# Fitting an antibody to an acidic helical surface

How does a binder grip a surface crowded with carboxylates? These groups are well hydrated, and burying one carries a cost unless new partners replace the lost water. The target here, a GYD family protein from Halobacteria, poses this problem with helices whose aspartates and glutamates lie among a few hydrophobic and basic residues.

Target sequence: MPTYLTLLRYTEQGISTVESSPDRLESHKDLVADLGGEFKDFYLTMGQYDGIAIAAFPDDETAAEYALILGKAGNVRTETLRAFSDDEFESIVTDLS

Starting antibody Fv: VH: QVQLQQSGPRLVRPSQTLSLTCAISGDSVTNSGYAWSWIRQSPSRGLEWLGRTFKLSSWYNDYAVSVKSRITVNPDTSRNQFTLQLNSVTPEDTALYYCARSEVGVPAFDIWGQGTLVTVSS VL: QSALTQPASVSGSPGQSITISCTGTSSGVSSNFRPSWYQQHPDKAPKVLLYETSKRPSGVSSRFSGSKSGNTASLTISGLQAEDQADYHCSSRGAVVGIVFGGGTKLTVL

The two are predicted to dock like this:
Amino acid sequence: MPTYLTLLRYTEQGISTVESSPDRLESHKDLVADLGGEFKDFYLTMGQYDGIAIAAFPDDETAAEYALILGKAGNVRTETLRAFSDDEFESIVTDLS
Amino acid sequence: QVQLQQSGPRLVRPSQTLSLTCAISGDSVTNSGYAWSWIRQSPSRGLEWLGRTFKLSSWYNDYAVSVKSRITVNPDTSRNQFTLQLNSVTPEDTALYYCARSEVGVPAFDIWGQGTLVTVSS
Amino acid sequence: QSALTQPASVSGSPGQSITISCTGTSSGVSSNFRPSWYQQHPDKAPKVLLYETSKRPSGVSSRFSGSKSGNTASLTISGLQAEDQADYHCSSRGAVVGIVFGGGTKLTVL
């Protein structure tokens, strides 16, 4: 099942209510499960992004729907990276012939 | 107000297909905020979630492992309803069947149908 | 073996507080354990009392409260009343797919 990195930045609404962000994270784990995905991890980050969530989804369309649902809530803006594990990376390189 | 109204036969013979319908009023089966489930209740098993359908950009379906090989939950957008089909029933499928709504991302059922007692016997 | 375990019955007197437990197995319930509670009167559909461990829907009395510790959830009913006599079900997201329910607890108000 494909893995995605969701990079997020708090909006003004999201940061002004950041005390609720841990509860919002727990609700996001339930949303990932509802979409047939698997939540892997979350990190609060410093720098150009405020956090990173790692989850697997059945396909790119489902990952996009997740990102849009997050954005519609108005607390974060997202960028999504399709990620390949080190094993998947080895397989991709091996197939280069 | 959102209401769920169930209909369907109350007696089904073994090996046949159990079919139930849940009509939705005050909301749409295509409302992307909600999912539409079937749940049953029996003295031996208590409450048992069977499966659901919901629409985002596409239709999603999830089914309980115990019935996955026999169950289909289908939306009917033109009639604003959703259906349960459970194939190859046995007397163990005798139960009080409910349809129910949950918010996507919230594992709780906030609206329930009235219930339909379905008996599977010869 | 249910993935969620509840006591079969509890009892209390009017005005007392009672607590109903609900314990999930690590193999049966999601690691994001945020159970819901339902009240069911005879011949009626279940009605949600609490969701996401402790949140009350509009119209549910503040006498109902919820908490959790690890994989054990608690429903507390304070100021027990005769109309609280009912079956109570906990539920949680299953470890694999969907929702799992506890076996239910019959509350008797004496």

All structures and binding effects described here are computed predictions, not measurements. Binder residues carry H: or L: for the heavy or light chain, and target residues have no prefix. Numbering is sequential along each chain. Every design is built on and compared with the current lead, initially the starting Fv.

## CDR-H2 and CDR-L1

Problem: In your opinion, does H:Ser57→Gly + L:Asn32→Tyr push predicted affinity up or down?

Solution: Far down. In the current lead, H:Ser57 rests against Glu65 and hydrogen-bonds to it through backbone and side chain, while L:Asn32 hydrogen-bonds to Asp30 and the Glu26 backbone. The mutant cannot be placed reliably on the target, and this pair alone cannot show which mutation is responsible.

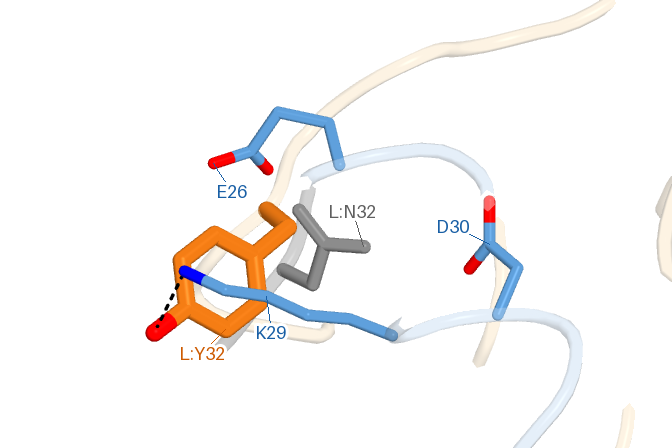
L:Asn32→Tyr is shown with the old side chain gray, the new one orange, and target residues Glu26, Lys29 and Asp30 blue. In every panel, a dashed line is a polar contact in that particular model; a bond that most other predictions lack is treated as absent in the text.

Problem: Rate L:Asn32→Tyr alone: helps, hurts, or neutral?

Solution: It hurts predicted binding badly, even with H:Ser57 intact. Again no trustworthy complex emerges. A bulky ring probably cannot fit where the small amide reaches Glu26 and Asp30.

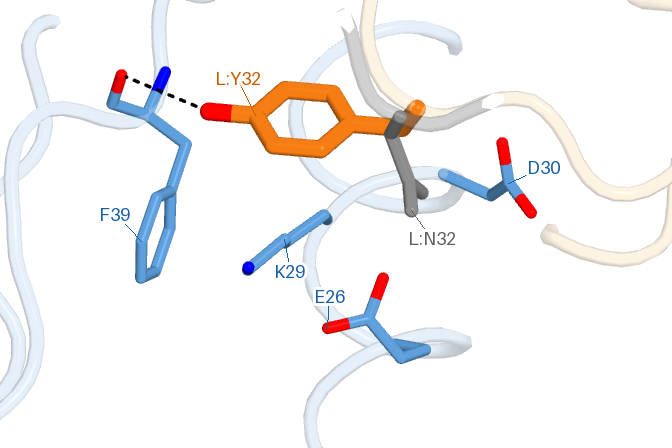
L:Asn32→Tyr appears with Glu26, Lys29, Asp30 and Phe39.

Problem: Would L:Arg34→His help or hurt the modelled interaction?

Solution: Hurt. This CDR-L1 arginine forms salt bridges with Asp23 and Asp30, lies against Glu26 and hydrogen-bonds to its backbone. The mutant's placement is uncertain, but a shorter, mostly neutral histidine seems ill suited to spanning these acids.

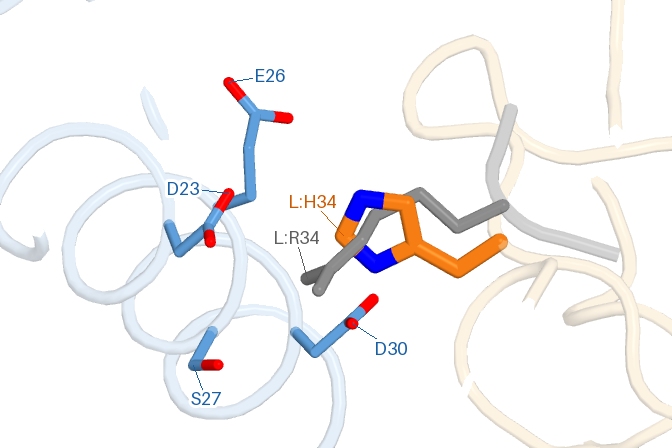
L:Arg34→His appears with Asp23, Glu26, Ser27 and Asp30.

Problem: Which way do you think L:Asn32→Glu moves computed affinity?

Solution: Sharply down, with no dependable binding geometry. Glutamate lacks the amide that donates hydrogen bonds to Glu26 and Asp30, and its charge probably repels those acids. The starting Fv remains the current lead.

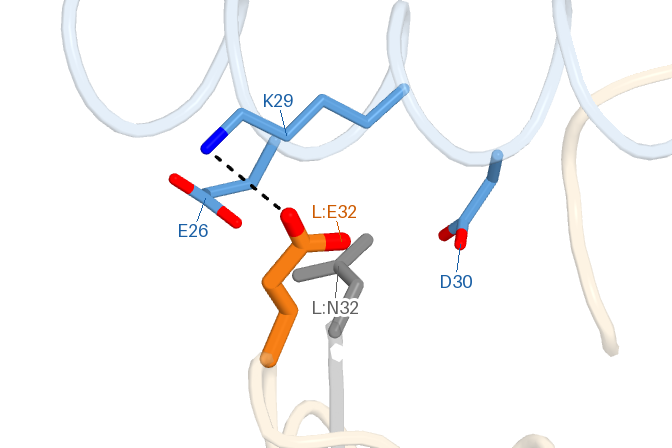
L:Asn32→Glu appears with Glu26, Lys29 and Asp30.

## The heavy chain at Asp34 and Glu65

Problem: How would you rate H:Val104→Leu: helpful, harmful, or neutral?

Solution: Helpful, the prediction says. Valine in CDR-H3 only grazes Leu31 and Asp34, whereas leucine settles against Asp34. Its extra reach plausibly improves the fit, although H:Tyr60 loses its packing with Leu35. This design becomes the current lead.

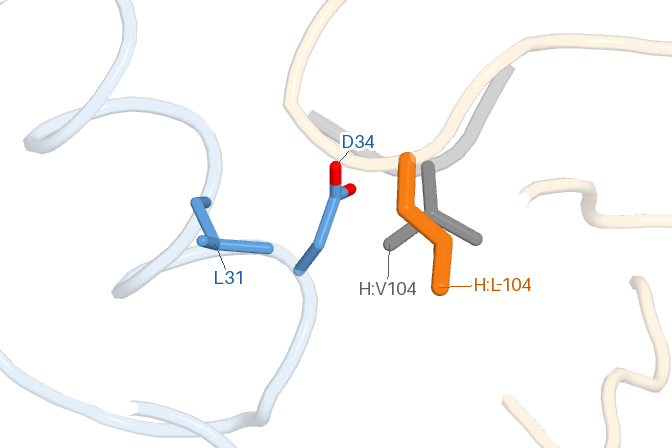
H:Val104→Leu appears with Leu31 and Asp34.

Problem: Would H:Tyr60→Arg help or hurt predicted binding?

Solution: Help. The CDR-H2 tyrosine hydrogen-bonds to Thr62 and Glu65. Arginine keeps a bond to Thr62, reaches the Leu35 backbone and forms a salt bridge with Glu65. A donor that also carries positive charge seems to suit this spot better. The mutation joins H:Leu104 in the current lead.

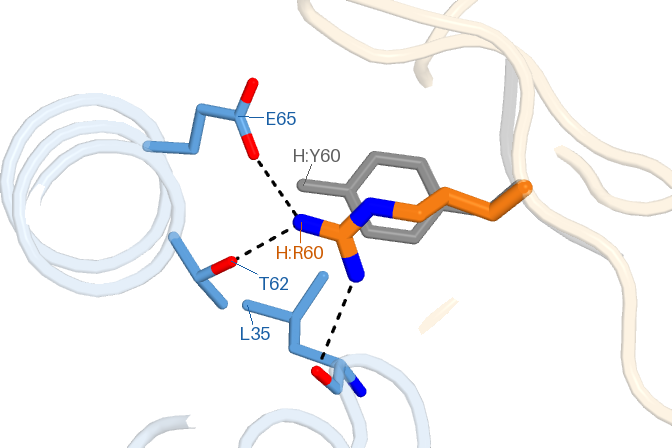
H:Tyr60→Arg appears with Leu35, Thr62 and Glu65.

## CDR-L3 and CDR-H3

Problem: What is your view of L:Val96→Thr: does predicted affinity rise or fall?

Solution: Neither, it seems. Valine and the similarly sized threonine both lack a lasting target contact at this CDR-L3 position, so the new hydroxyl presumably has little to do. The current lead keeps valine.

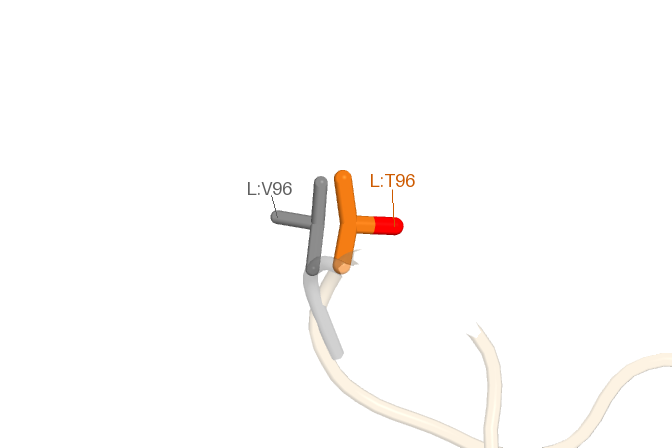
L:Val96→Thr appears with no target residue near enough to draw.

Problem: Rate H:Leu104→Asn: helps, hurts, or neutral?

Solution: It hurts computed binding. Leucine's packing against Asp34 gives way to a faint brush with Leu31 and Asp34. Together with the valine result, this suggests that the position rewards both reach and nonpolar surface. Leucine stays.

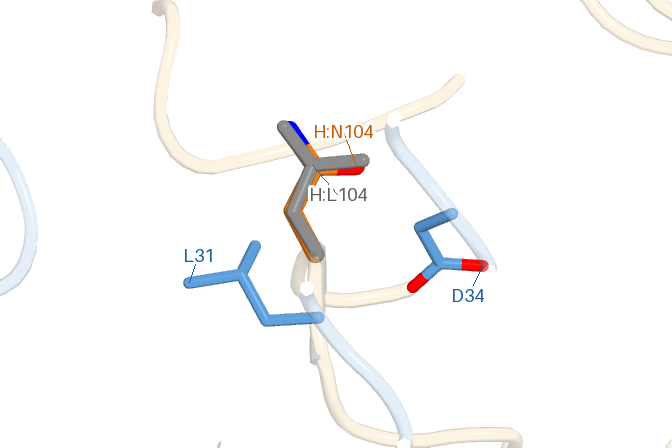
H:Leu104→Asn appears with Leu31 and Asp34.

Problem: Would H:Thr30→Ser + L:Arg93→Leu help or hurt the modelled interaction?

Solution: Hurt, severely. L:Arg93 in CDR-L3 pairs its charge with Asp30 and Asp34, hydrogen-bonds to the Asp30 backbone and lies against Asp30 and Ala33. Leucine hardly reaches them, and H:Leu104 loses its Asp34 packing, though L:Asn32 gains a hydrogen bond to Asp30. Neither residue at H:30 in CDR-H1 steadily engages the target, making the lost arginine the likelier cause. Neither mutation is kept.

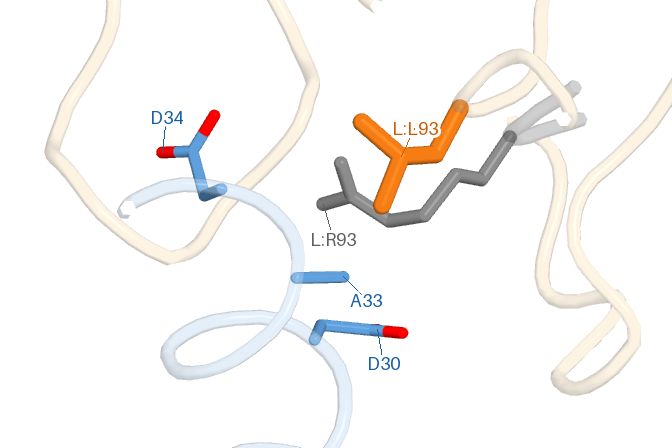
L:Arg93→Leu appears with Asp30, Ala33 and Asp34.

## Along the helix from Asp23 to Asp34

Problem: Do you expect L:Lys55→Thr to push affinity up or down?

Solution: Down, by prediction. The CDR-L2 lysine makes a salt bridge with Asp23 that short, neutral threonine cannot replace. L:Arg34 also loses its bridge to Asp23, and H:Arg60 its bond to the Leu35 backbone. The like charges of L:Glu52 and Asp23 separate, apparently too little compensation.

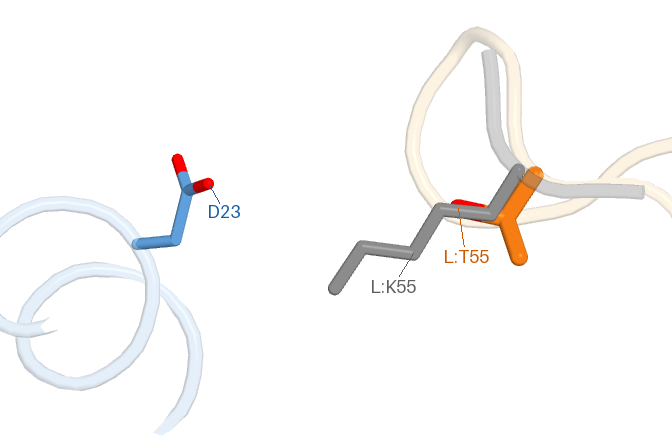
L:Lys55→Thr appears with Asp23.

Problem: Give L:Arg93→Gln + L:Val97→Ile a rating: helpful, harmful, or neutral?

Solution: Very harmful to predicted binding. Glutamine merely skims Asp34, giving up arginine's network, although L:Asn32 gains a hydrogen bond to Asp30. Nearby L:97 has no stable target contact before or after. The likely lesson is that polarity alone cannot stand in for arginine.

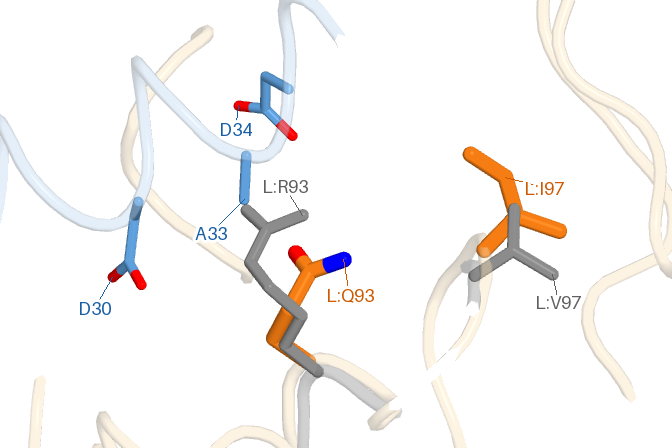
L:Arg93→Gln + L:Val97→Ile appears with Asp30, Ala33 and Asp34.

Problem: Would H:Arg52→Gln help or hurt the computed interaction?

Solution: Hurt. This CDR-H2 arginine holds Asp34 by a salt bridge and a hydrogen bond to its backbone. Glutamine keeps no regular contact, probably for want of both length and charge.

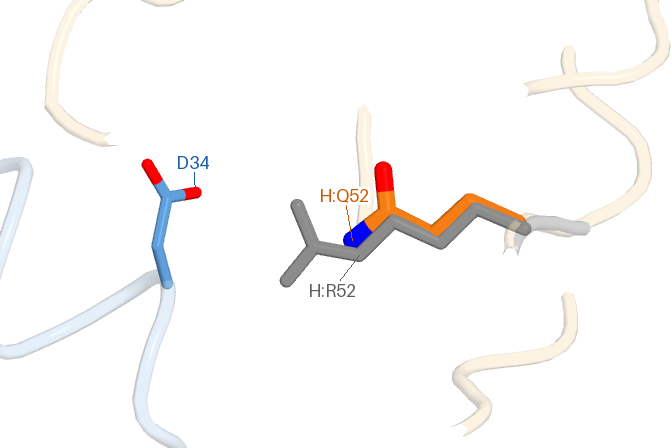
H:Arg52→Gln appears with Asp34.

Problem: In your opinion, does L:Glu52→Asp + L:Arg93→Lys raise or lower predicted affinity?

Solution: It lowers it greatly. The shortened CDR-L2 acid leaves Asp23 and just brushes Ser27. Lysine retains the Asp34 salt bridge but not arginine's contacts with Asp30 and Ala33. H:Pro107 slips off Asp30, and L:Arg34 trades its Asp23 bridge and Glu26 hydrogen bond for packing against Ser27 and Asp30, while L:Asn32 gains a bond to Asp30. Arginine's broad guanidinium group may matter beyond its charge, though the paired mutation clouds that inference.

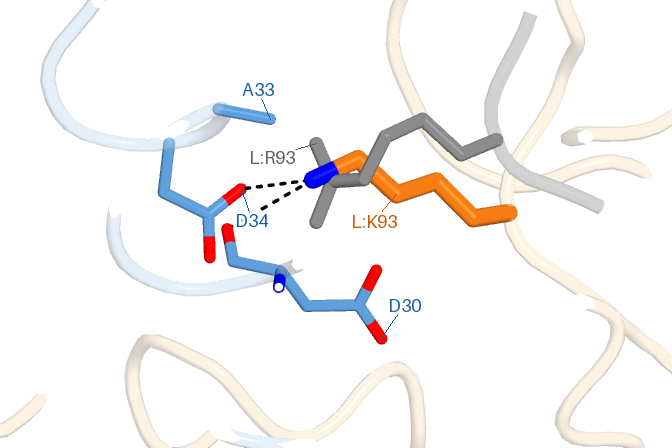
L:Arg93→Lys appears with Asp30, Ala33 and Asp34.

Problem: Rate L:Gly28→Asp + L:Arg93→Gln: helps, hurts, or neutral?

Solution: It hurts modelled binding heavily. Glutamine makes only glancing contact with Asp30, Ala33 and Asp34, and L:Asn32 again picks up Asp30. Position L:28 in CDR-L1 finds no steady partner either way, so suspicion returns to the missing arginine. The current lead still carries only H:Val104→Leu + H:Tyr60→Arg.

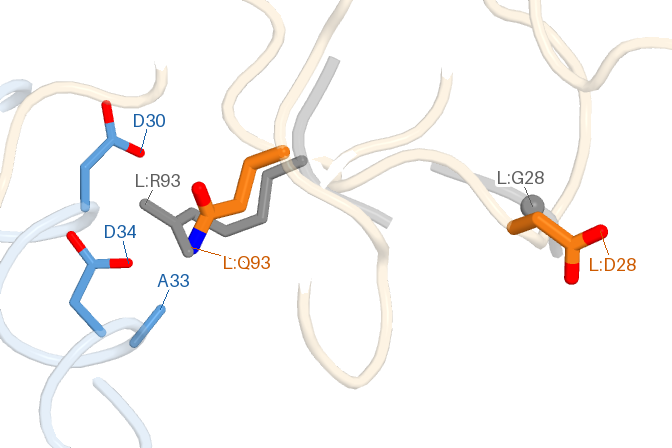
L:Gly28→Asp + L:Arg93→Gln appears with Asp30, Ala33 and Asp34.

## CDR-H1 and the surrounding loops

Problem: Would H:Gly33→Asp + H:Ala35→Ile help or hurt predicted binding?

Solution: Help. Neither original CDR-H1 residue consistently meets the target. Now aspartate forms a salt bridge with Lys72, isoleucine presses against Asp34, and H:Leu104 gains packing with Leu31. These gains seem to outweigh L:Glu52 approaching the like-charged Asp30 and L:Arg34 losing its bond to the Glu26 backbone. Both mutations enter the current lead, their separate contributions unknown.

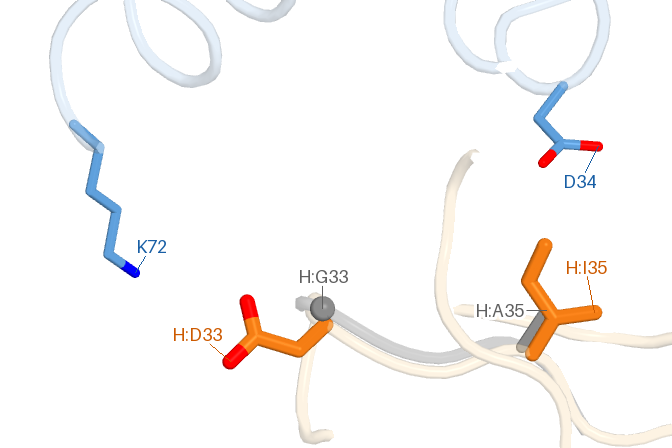
H:Gly33→Asp + H:Ala35→Ile appears with Asp34 and Lys72.

Problem: Which way would you say H:Leu104→Asn + L:Arg93→Lys moves computed affinity?

Solution: Far down. The pair replaces a leucine that covers Leu31 and Asp34 and an arginine that links Asp30 with Asp34. The resulting complex is too uncertain to read contacts from. Both changes may contribute, and neither is retained.

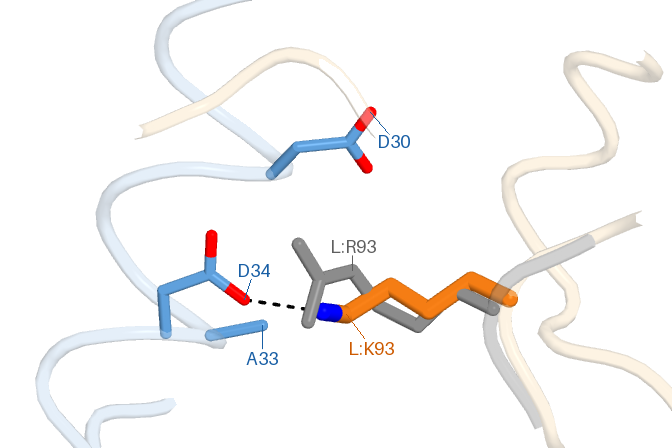
L:Arg93→Lys appears with Asp30, Ala33 and Asp34.

Problem: How do you rate H:Ser57→Ala: helpful, harmful, or neutral?

Solution: About neutral in the prediction. Alanine loses the side-chain hydrogen bond to Glu65 but keeps the one from its backbone, suggesting that the hydroxyl adds little. The current lead retains serine.

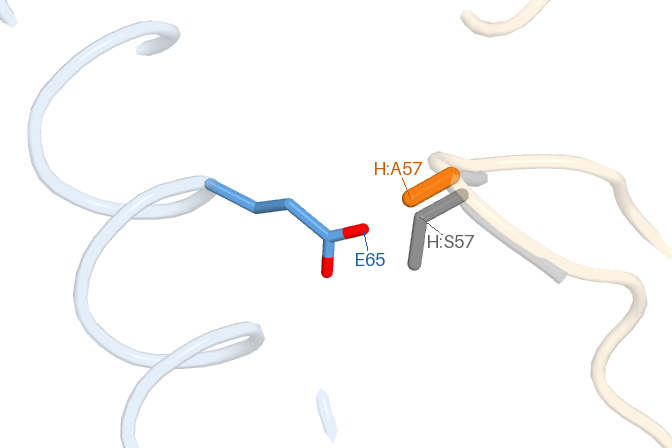
H:Ser57→Ala appears with Glu65.

Problem: Would H:Ile35→Tyr help or hurt the modelled interaction?

Solution: Hurt, by a wide margin. Tyrosine keeps the packing against Asp34 and adds a hydrogen bond to it. New contacts also join H:Ser32 to Lys72, H:Ser57 to Glu65 and L:Asn32 to Asp30. However, Asp34 loses its H:Leu104 packing and its bond from the H:Gly105 backbone, while H:Arg60 releases the Leu35 backbone. The large ring probably displaces neighbours that are worth more than these gains, and isoleucine stays.

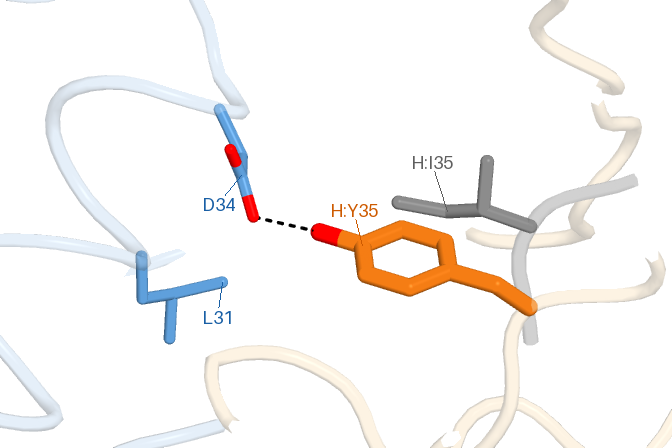
H:Ile35→Tyr appears with Leu31 and Asp34.

## The whole interface

The best design carries H:Gly33→Asp + H:Ala35→Ile + H:Tyr60→Arg + H:Val104→Leu. It is predicted to bind far better than the starting Fv, with a confidently modelled interface.

Its sequence: VH: QVQLQQSGPRLVRPSQTLSLTCAISGDSVTNSDYIWSWIRQSPSRGLEWLGRTFKLSSWRNDYAVSVKSRITVNPDTSRNQFTLQLNSVTPEDTALYYCARSELGVPAFDIWGQGTLVTVSS VL: QSALTQPASVSGSPGQSITISCTGTSSGVSSNFRPSWYQQHPDKAPKVLLYETSKRPSGVSSRFSGSKSGNTASLTISGLQAEDQADYHCSSRGAVVGIVFGGGTKLTVL

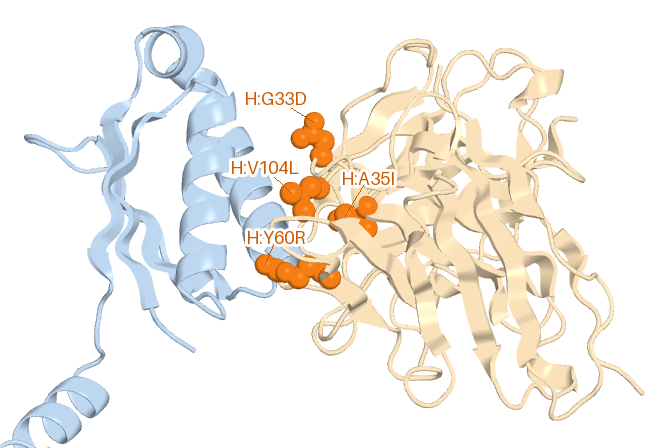
The final complex shows the target in pale blue, the binder in pale orange, and side chains that differ from the start as orange spheres.

The predictions favor long, positive side chains facing the target's acids: L:Arg34 and L:Lys55 at Asp23, H:Arg52 at Asp34, and H:Arg60 at Glu65. L:Arg93, between Asp30 and Asp34, appears central, since every design replacing it fares far worse, although none changes it alone.

Around these charges, they favor a small amide at L:32 and aliphatic packing from H:Leu104 against Leu31 and Asp34. H:Ile35 at Asp34 and H:Asp33 at Lys72 are favored as a pair. At H:57, alanine serves about as well as serine, with the backbone bond to Glu65 preserved.

They disfavor tyrosine at L:32 or H:35, glutamate at L:32, asparagine at H:104, and shorter or neutral replacements for the basic residues. A new contact is most promising when it leaves the existing network around Asp30 and Asp34 in place.